Designing a minibinder against a META domain protein

The target is a META domain protein from Bacteroidales, and its sequence may represent just one domain of that protein.

Target sequence: MKKMNGMLAMACIAAMIACDSGKRVTAEKLIGRWKIVEVNGKAVKAERAFFKFVKEGNTLRLHGNAGCNLMNTETEFDAKQPSSLSFSEPRVTIMDCPDLETESKILDAFEKVTQVKPGQSEKQLHLADKNGKSMLTLEKAAP

The 73-residue starting binder: QEDVEYYSEELLDLTPEEGAKFLVEKGRELGNIEMLEKVLRILKIRAKLGWKYTQKFLKVFEKLFEEYKKEVQ

Predicted complex (target, then binder):
């Protein structure tokens, strides 16, 4: 009986991705730490950039790094198809960073997010604008 | 770099008025006009995003920074 590695590497992963990629994003899936890997569909080298979603009472709070500067905000989240996700105006530190242009692109995209969609894998999400355009692509970070 | 410390996490919990005052007082304490000019540039970029907190912050910051510059002339 043969079960583990081949199924996981080929059929099971593909089937899981297809099924889970079609499902709405739940609060449970959103909770955790996510690297920012694309802005407006283009890869970015912003190694410090991440969003961390934390449950706080009945809401989710975002703690993150927009490239160099830390940020903090409350979210409004509702599991739908696709799930709605919007942010209060973030509080952002004011650090002099070597590449403020990249940080500005991240913050500009962030400001437009109104929904969250599954990505191409269980470890990927798209934060999208009101038209469904992916503004930020997130990948699950190691805890 | 040491400049990073002037923009620390303390700002995250302050009102726009408190935050702007905090930064101008830091620049005054250090005698560092260049730091405050850098802050002003960053705030102007962010205010274009339409964020009300940031726009209030910028407005107060500009006023306090202009007052500081007049004091040191």
């Amino acid at each position: 009986m043969k079960k583990m590695n081949g199924m996981l590497a080929m059929a099971c992963i593909a089937a899981m991705i297809a099924c889970d990629s079609g499902k709405r994003v739940t609060a449970e899936k959103l909770i955790g730490r996510w690297k920012i890997v694309e802005v407006n569909g283009k890869a970015v080298k912003a190694e410090r950039a991440f969003f961390k979603f934390v449950k706080e009472g009945n809401t989710l709070r975002l703690h993150g790094n927009a490239g160099c500067n830390l940020m903090n905000t409350e979210t409004e989240f509702d599991a739908k198809q696709p799930s709605s996700l919007s942010f209060s105006e973030p509080r952002v530190t004011i650090m002099d960073c070597p590449d403020l242009e990249t940080e500005s692109k991240i913050l500009d995209a962030f400001e437009k997010v109104t929904q969250v969609k599954p990505g191409q894998s269980e470890k990927q999400l798209h934060l999208a604008d009101k038209n469904g355009k992916s503004m930020l692509t997130l990948e699950k970070a190691a805890p | 770099q040491e400049d990073v410390e002037y923009y620390s996490e303390e700002l995250l919990d302050l009102t726009p008025e408190e935050g702007a005052k905090f930064l101008v007082e830091k620049g005054r304490e250090l005698g560092n006009i260049e730091m405050l000019e850098k802050v002003l540039r960053i705030l102007k970029i962010r205010a274009k995003l339409g964020w009300k907190y940031t726009q209030k912050f910028l407005k107060v910051f500009e006023k306090l920074f202009e007052e500081y510059k007049k004091e040191v002339q």

The target's site includes a strand bearing Ile94, Met95 and Asp96, the loop from Glu89 to Thr93, and a helical surface from Leu100 to Glu111. Every structure here, and every gain, loss or tie, is calculated rather than measured. Substituted residues always belong to the binder, and the partners they contact belong to the target.

1. Problem: Isoleucine 45 to glutamate comes with tyrosine 53 to aspartate. Ile45 grazes Ser104, while Tyr53 touches Glu89 and Arg91. How does this variant compare with the start? Solution: It is a better predicted binder and becomes the current lead. Glu45 has no steady partner, and Asp53 keeps a backbone hydrogen bond to Glu89 but brings like charges together. These contacts do not explain the gain.

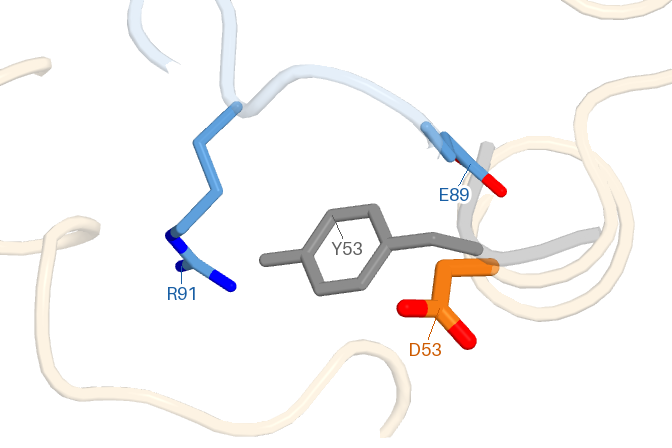
Tyrosine 53 to aspartate near target Glu89 and Arg91, with the old side chain gray, the new one orange and target residues blue. Dashes in these pictures mark polar contacts in a single prediction; only those that persist from model to model count as bonds in the text.

2. Problem: Arginine 46 to leucine accompanies leucine 49 to isoleucine. Arg46 touches Val92, hydrogen-bonds to the Thr93 backbone and forms a salt bridge with Glu103; Leu49 rests against Leu107 and Asp108. What follows? Solution: The calculation strongly disfavors the variant and cannot place it reliably. Leucine's inability to make arginine's polar bonds is a plausible cause.

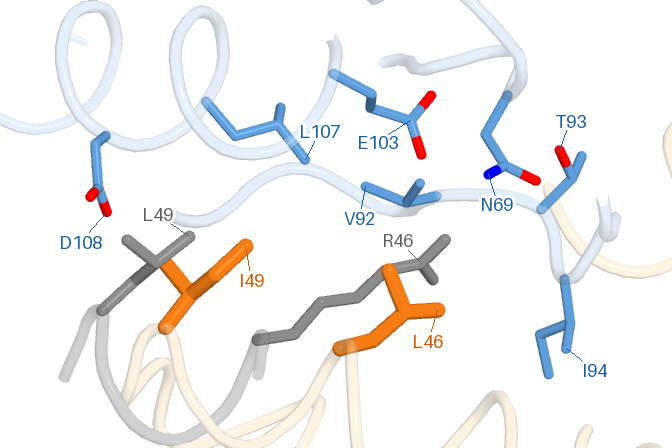
Arginine 46 to leucine and leucine 49 to isoleucine near target Thr93, Glu103 and Leu107.

3. Problem: What comes of glutamate 5 to leucine with tryptophan 51 to arginine? Glu5 touches Met95, and Trp51 covers Glu89, Pro90, Val92 and Leu107. Solution: Predicted binding diminishes sharply. The binder shifts, Leu5 adds Ile94, and Arg51 retains only Leu107. A flexible, charged chain probably cannot replace the broad ring on this largely nonpolar patch.

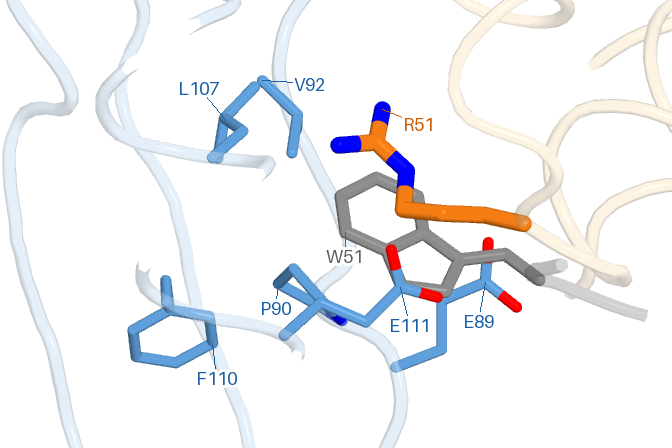
Tryptophan 51 to arginine near target Pro90, Val92 and Leu107.

4. Problem: Leucine 49 to lysine, beside Leu107 and Asp108, joins phenylalanine 57 to glutamine, beside Ile94. Does the prediction move? Solution: Hardly, so the current lead stays. Lys49 gains hydrogen bonds to Ser104 and a salt bridge with Asp108, while Gln57 loses Ile94. The effects may cancel.

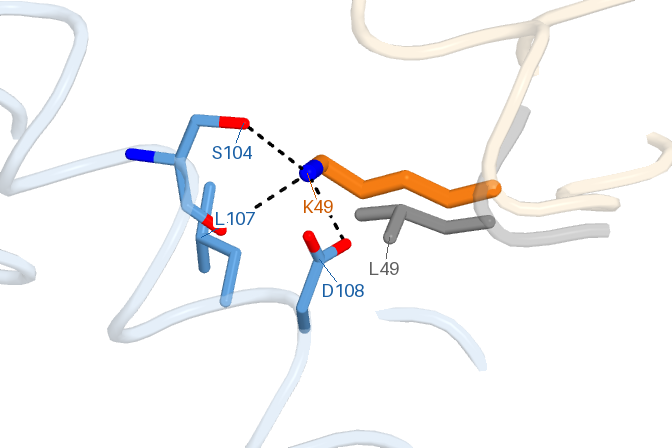
Leucine 49 to lysine near target Ser104, Leu107 and Asp108.

5. Problem: Arginine 46 to glutamine alters Glu103's partner, and tryptophan 51 to isoleucine alters the residue over Pro90 and Val92. What is expected? Solution: The variant is a far poorer predicted binder, with no dependable placement. Lost charge, lost ring surface or both could be responsible.

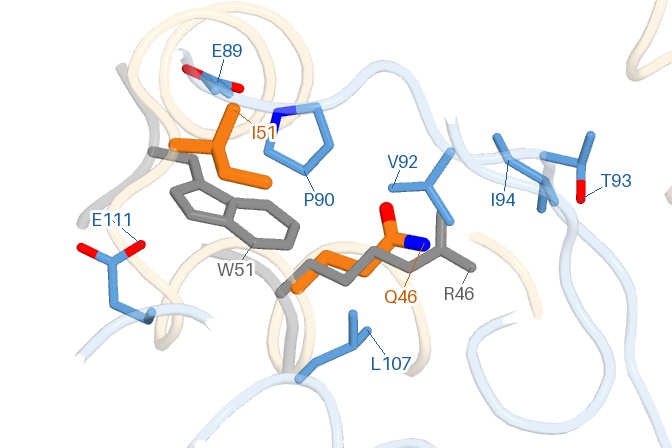
Arginine 46 to glutamine and tryptophan 51 to isoleucine, laid onto the earlier design's pose near target Pro90, Val92 and Thr93.

6. Problem: Valine 39 to leucine accompanies isoleucine 42 to leucine. Both original residues touch Ile94, and Ile42 also meets Leu100. How do the leucines fare? Solution: They are predicted to diminish binding. Both keep the same partners, so the cause is unclear, though altered branching may fit less snugly.

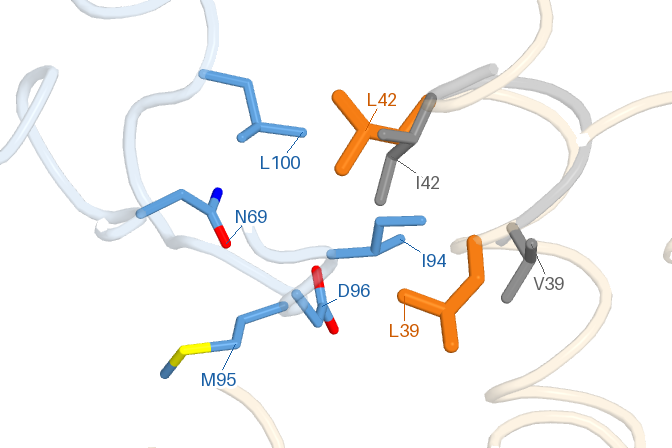
Isoleucine 42 to leucine and valine 39 to leucine near target Ile94 and Leu100.

7. Problem: Tyrosine 6 to methionine comes with arginine 46 to phenylalanine. Tyr6 makes a backbone hydrogen bond with Ile94, and Arg46 bonds to Thr93 and Glu103. What happens? Solution: The pair is heavily disfavored by the calculation. Met6 loses steady contact, and Phe46 lies against Val92 and Leu107 without polar bonds. Either loss could matter.

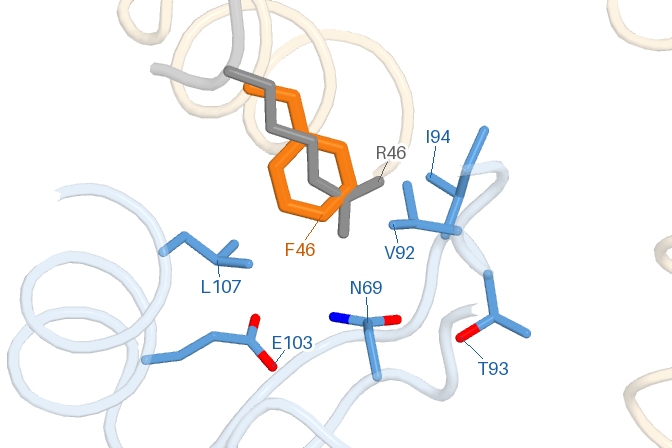
Arginine 46 to phenylalanine near target Val92, Glu103 and Leu107.

8. Problem: Lysine 38 to threonine joins leucine 49 to arginine. Lys38 only brushes Asp96, and Leu49 touches Leu107 and Asp108. What is the result? Solution: The pair is predicted to boost binding, and both substitutions enter the current lead. Thr38 settles against Asp96, while Arg49 hydrogen-bonds to Ser104, forms a salt bridge with Asp108 and reaches Glu111. A long, positive side chain plausibly suits this acidic helix, though either substitution may contribute.

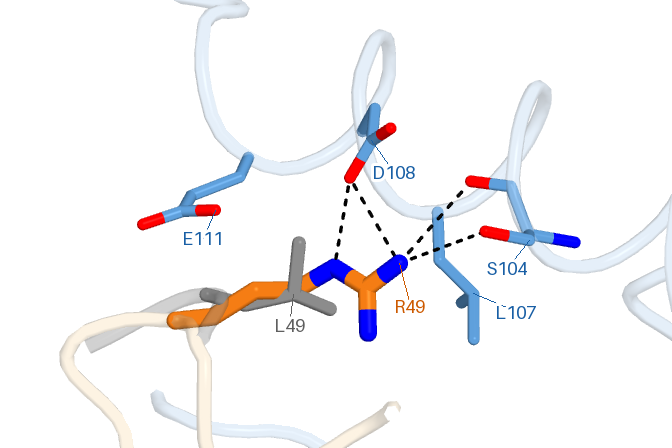
Leucine 49 to arginine near target Ser104, Asp108 and Glu111.

9. Problem: What about aspartate 3 to leucine with tyrosine 7 to asparagine? Asp3 forms a salt bridge with Arg48, and Tyr7 bonds backbone to backbone with Ile94. Solution: Predicted binding is about unchanged, and neither is kept. Leu3 moves to Met95, and the binder's Val4 and Tyr6 lose backbone bonds. New hydrogen bonds from Asn7 to the Ile94 and Met95 backbone may compensate.

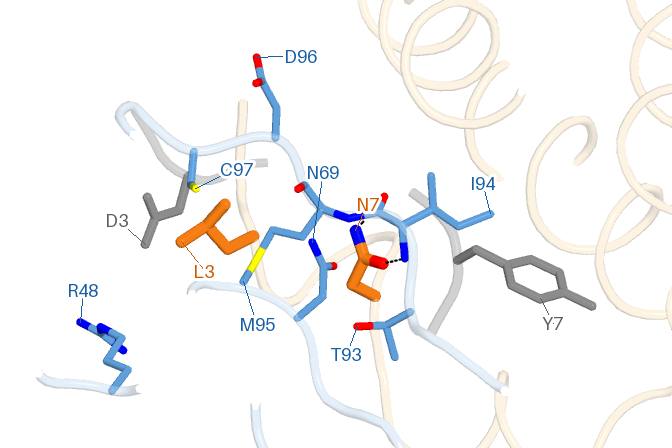
Tyrosine 7 to asparagine and aspartate 3 to leucine near target Arg48, Ile94 and Met95.

10. Problem: Serine 8 to alanine accompanies arginine 46 to histidine. Ser8 skims Thr93, while Arg46 links Val92, Thr93 and Glu103. How does the variant rank? Solution: It is a much poorer predicted binder. Ala8 remains peripheral, His46 keeps only Val92, and the binder's strand loses backbone bonds. Histidine probably lacks the reach and charge to engage Glu103.

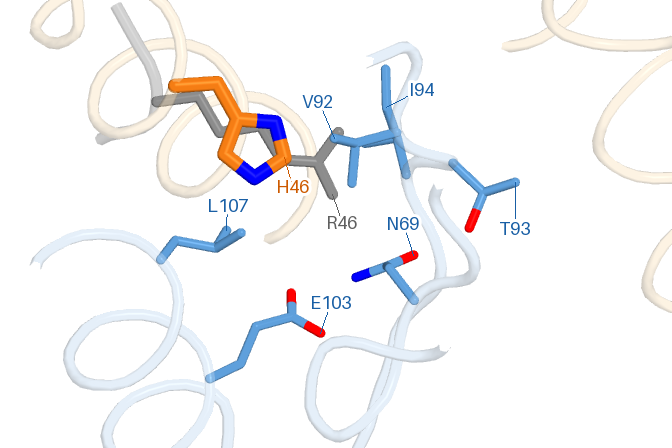
Arginine 46 to histidine near target Val92, Thr93 and Glu103.

11. Problem: Glutamate 2 to aspartate comes with glutamate 5 to leucine. Glu2 grazes Asp96 and Cys97, and Glu5 touches Met95. Is there an effect? Solution: The calculation finds essentially none, so the current lead stands. Asp2 stays marginal, and Leu5 touches Thr93 and Met95. This tolerance suggests that replacing Trp51 caused the drop in variant 3.

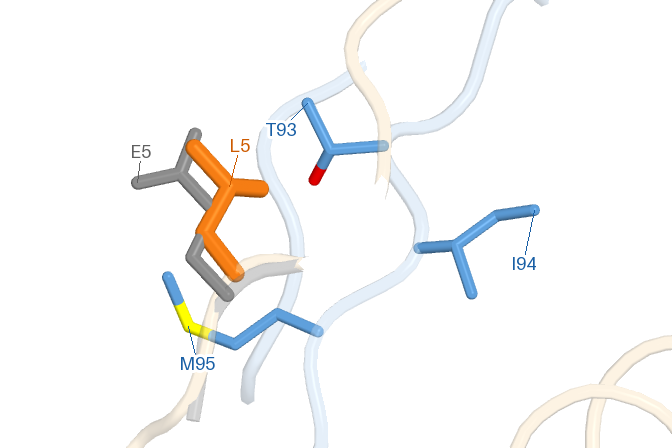
Glutamate 5 to leucine near target Thr93 and Met95.

12. Problem: Arginine 49 to tyrosine joins phenylalanine 57 to tyrosine. Arg49 bonds to Ser104 and Asp108, and Phe57 touches Ile94. What results? Solution: Binding is predicted to diminish greatly. Tyr57 keeps Ile94, but Tyr49 lies along the target helix without hydrogen bonds or a salt bridge. That loss, with fewer bonds from the binder's strand, may explain the fall.

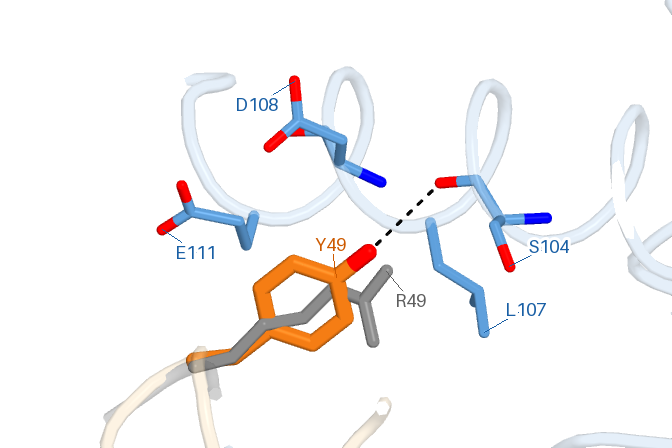
Arginine 49 to tyrosine near target Ser104, Asp108 and Glu111.

13. Problem: Consider valine 4 to alanine with isoleucine 42 to methionine. Val4 makes a backbone bond with Asp96, and Ile42 touches Ile94, Asp96 and Leu100. Which way does it go? Solution: The calculation strongly disfavors it. Met42 trades Asp96 for Met95, while Ala4 and the binder's Tyr6 and Tyr7 lose their backbone bonds. Alanine's weaker preference for strands or methionine's different shape may loosen the pairing.

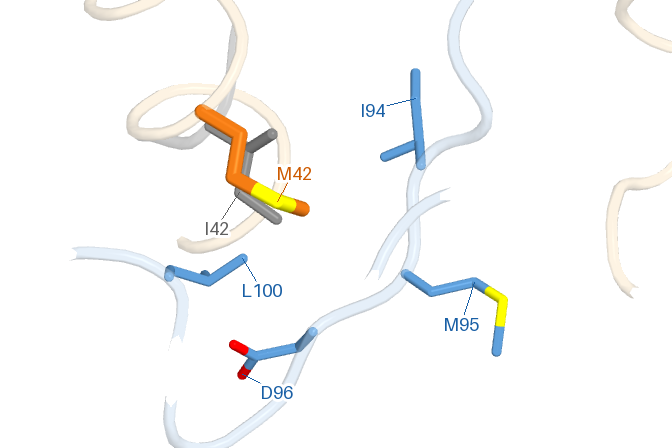
Isoleucine 42 to methionine near target Ile94, Met95 and Leu100.

14. Problem: Aspartate 13 to serine accompanies arginine 49 to lysine. Asp13 brushes Arg91, and Arg49 engages Ser104, Asp108 and Glu111. What is predicted? Solution: This is a far poorer predicted binder. Ser13 has no steady contact, and Lys49 keeps the polar bonds but trades Glu111 for Leu107. The binder's strand also loses backbone bonds, which these local changes do not readily explain.

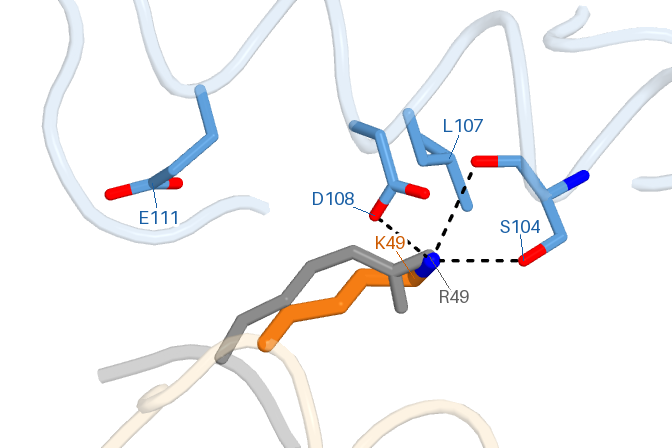
Arginine 49 to lysine near target Ser104, Leu107, Asp108 and Glu111.

15. Problem: Aspartate 3 to glutamate comes with aspartate 53 to tyrosine. Asp3 contacts Arg48 and Cys97, and Asp53 sits against Glu89. How does this compare? Solution: The calculation favors the variant, which becomes the current lead. Glu3 keeps the Arg48 salt bridge and also reaches Pro98, while the restored Tyr53 regains Arg91. Longer reach and relief of the repulsion with Glu89 may both help.

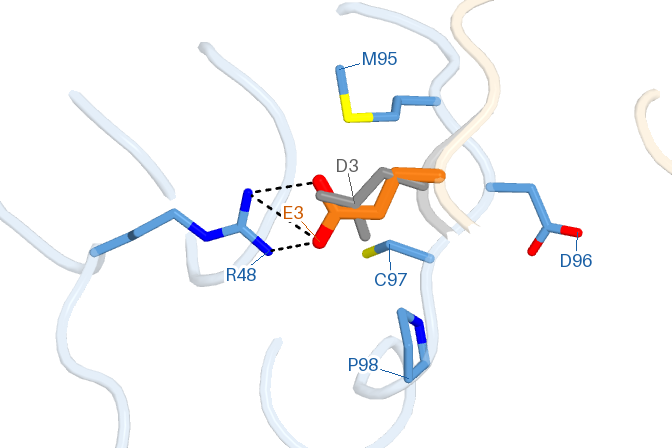
Aspartate 3 to glutamate near target Arg48, Cys97 and Pro98.

16. Problem: Arginine 41 to asparagine joins tyrosine 53 to phenylalanine. Arg41 forms a salt bridge with Asp96, and Tyr53 contacts Glu89 and Arg91. What changes? Solution: Predicted binding holds level, and the current lead remains. Asn41 loses Asp96, while Phe53 keeps both partners. Neither that salt bridge nor the tyrosine hydroxyl seems essential.

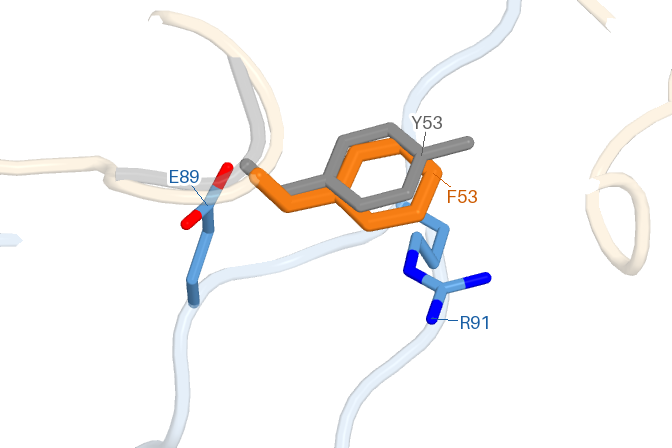
Tyrosine 53 to phenylalanine near target Glu89 and Arg91.

17. Problem: Glutamate 3 to threonine accompanies glutamate 5 to histidine. Glu3 contacts Arg48, Cys97 and Pro98, and Glu5 touches Met95. What is the outcome? Solution: The pair is predicted to diminish binding steeply. His5 keeps Met95, but Thr3 has no steady partner, and the binder's Val4 and Tyr6 lose backbone bonds. The strand may have come loose without a replacement contact like Asn7's in variant 9.

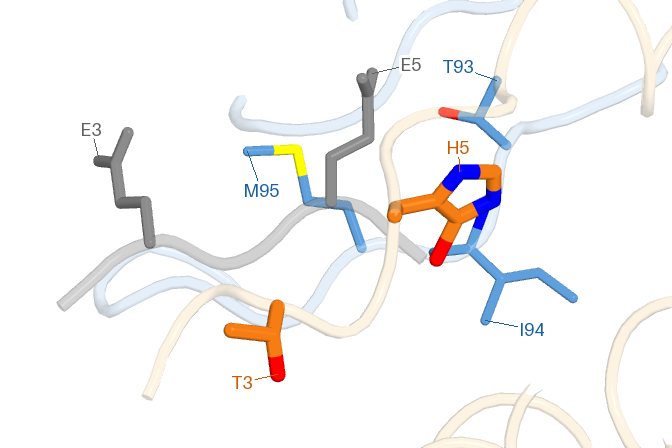
Glutamate 3 to threonine and glutamate 5 to histidine near target Thr93, Ile94 and Met95, with the old binder laid onto the new pose.

18. Problem: Isoleucine 42 to alanine comes with arginine 49 to glutamine. Ile42 touches Ile94, Asp96 and Leu100, while Arg49 bonds to Ser104 and Asp108. How does it fare? Solution: It is strongly disfavored by the calculation, and its position is uncertain. Removing nonpolar bulk and positive charge together probably undermines the interface.

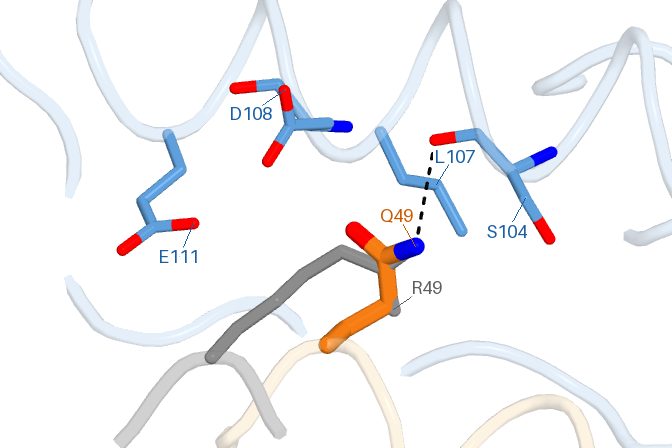
Arginine 49 to glutamine near target Ser104, Asp108 and Glu111.

The best design overall is variant 15, a far better predicted binder than the start, with a confidently modelled interface. It carries the substituted residues Glu3, Thr38, Glu45 and Arg49, with Tyr53 restored.

Final sequence: QEEVEYYSEELLDLTPEEGAKFLVEKGRELGNIEMLETVLRILKERAKRGWKYTQKFLKVFEKLFEEYKKEVQ

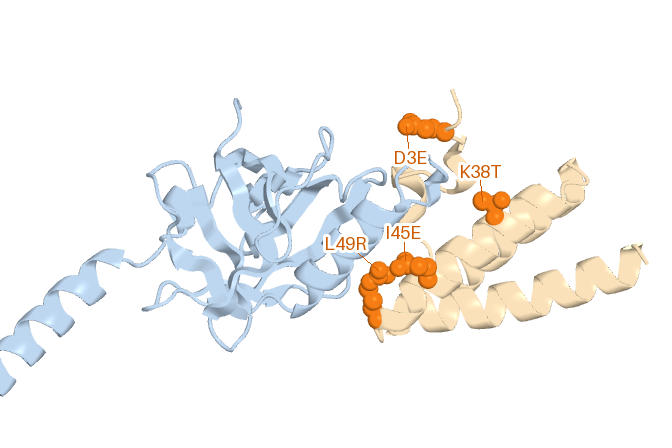
The final complex, with the target pale blue, the binder pale orange and side chains that differ from the start as orange spheres.

Because substitutions come in pairs, the lessons for single positions are inferences. The predictions favor arginine at binder position 46, bonding to the target's Thr93 backbone and Glu103, and arginine at 49, facing Ser104 and Asp108. They favor tryptophan at binder position 51 over the target's Pro90 and Leu107, and branched, nonpolar Val39 and Ile42 against the target's Ile94. They also favor a binder strand, residues 4 to 7, paired with the target's Ile94 to Asp96, preceded by a glutamate that reaches the target's Arg48. Binder positions 2, 41 and 53 appear more forgiving. The changes to avoid, by these predictions, are replacing either key arginine or the tryptophan, reshaping Ile42, and loosening the strand pairing without a compensating contact.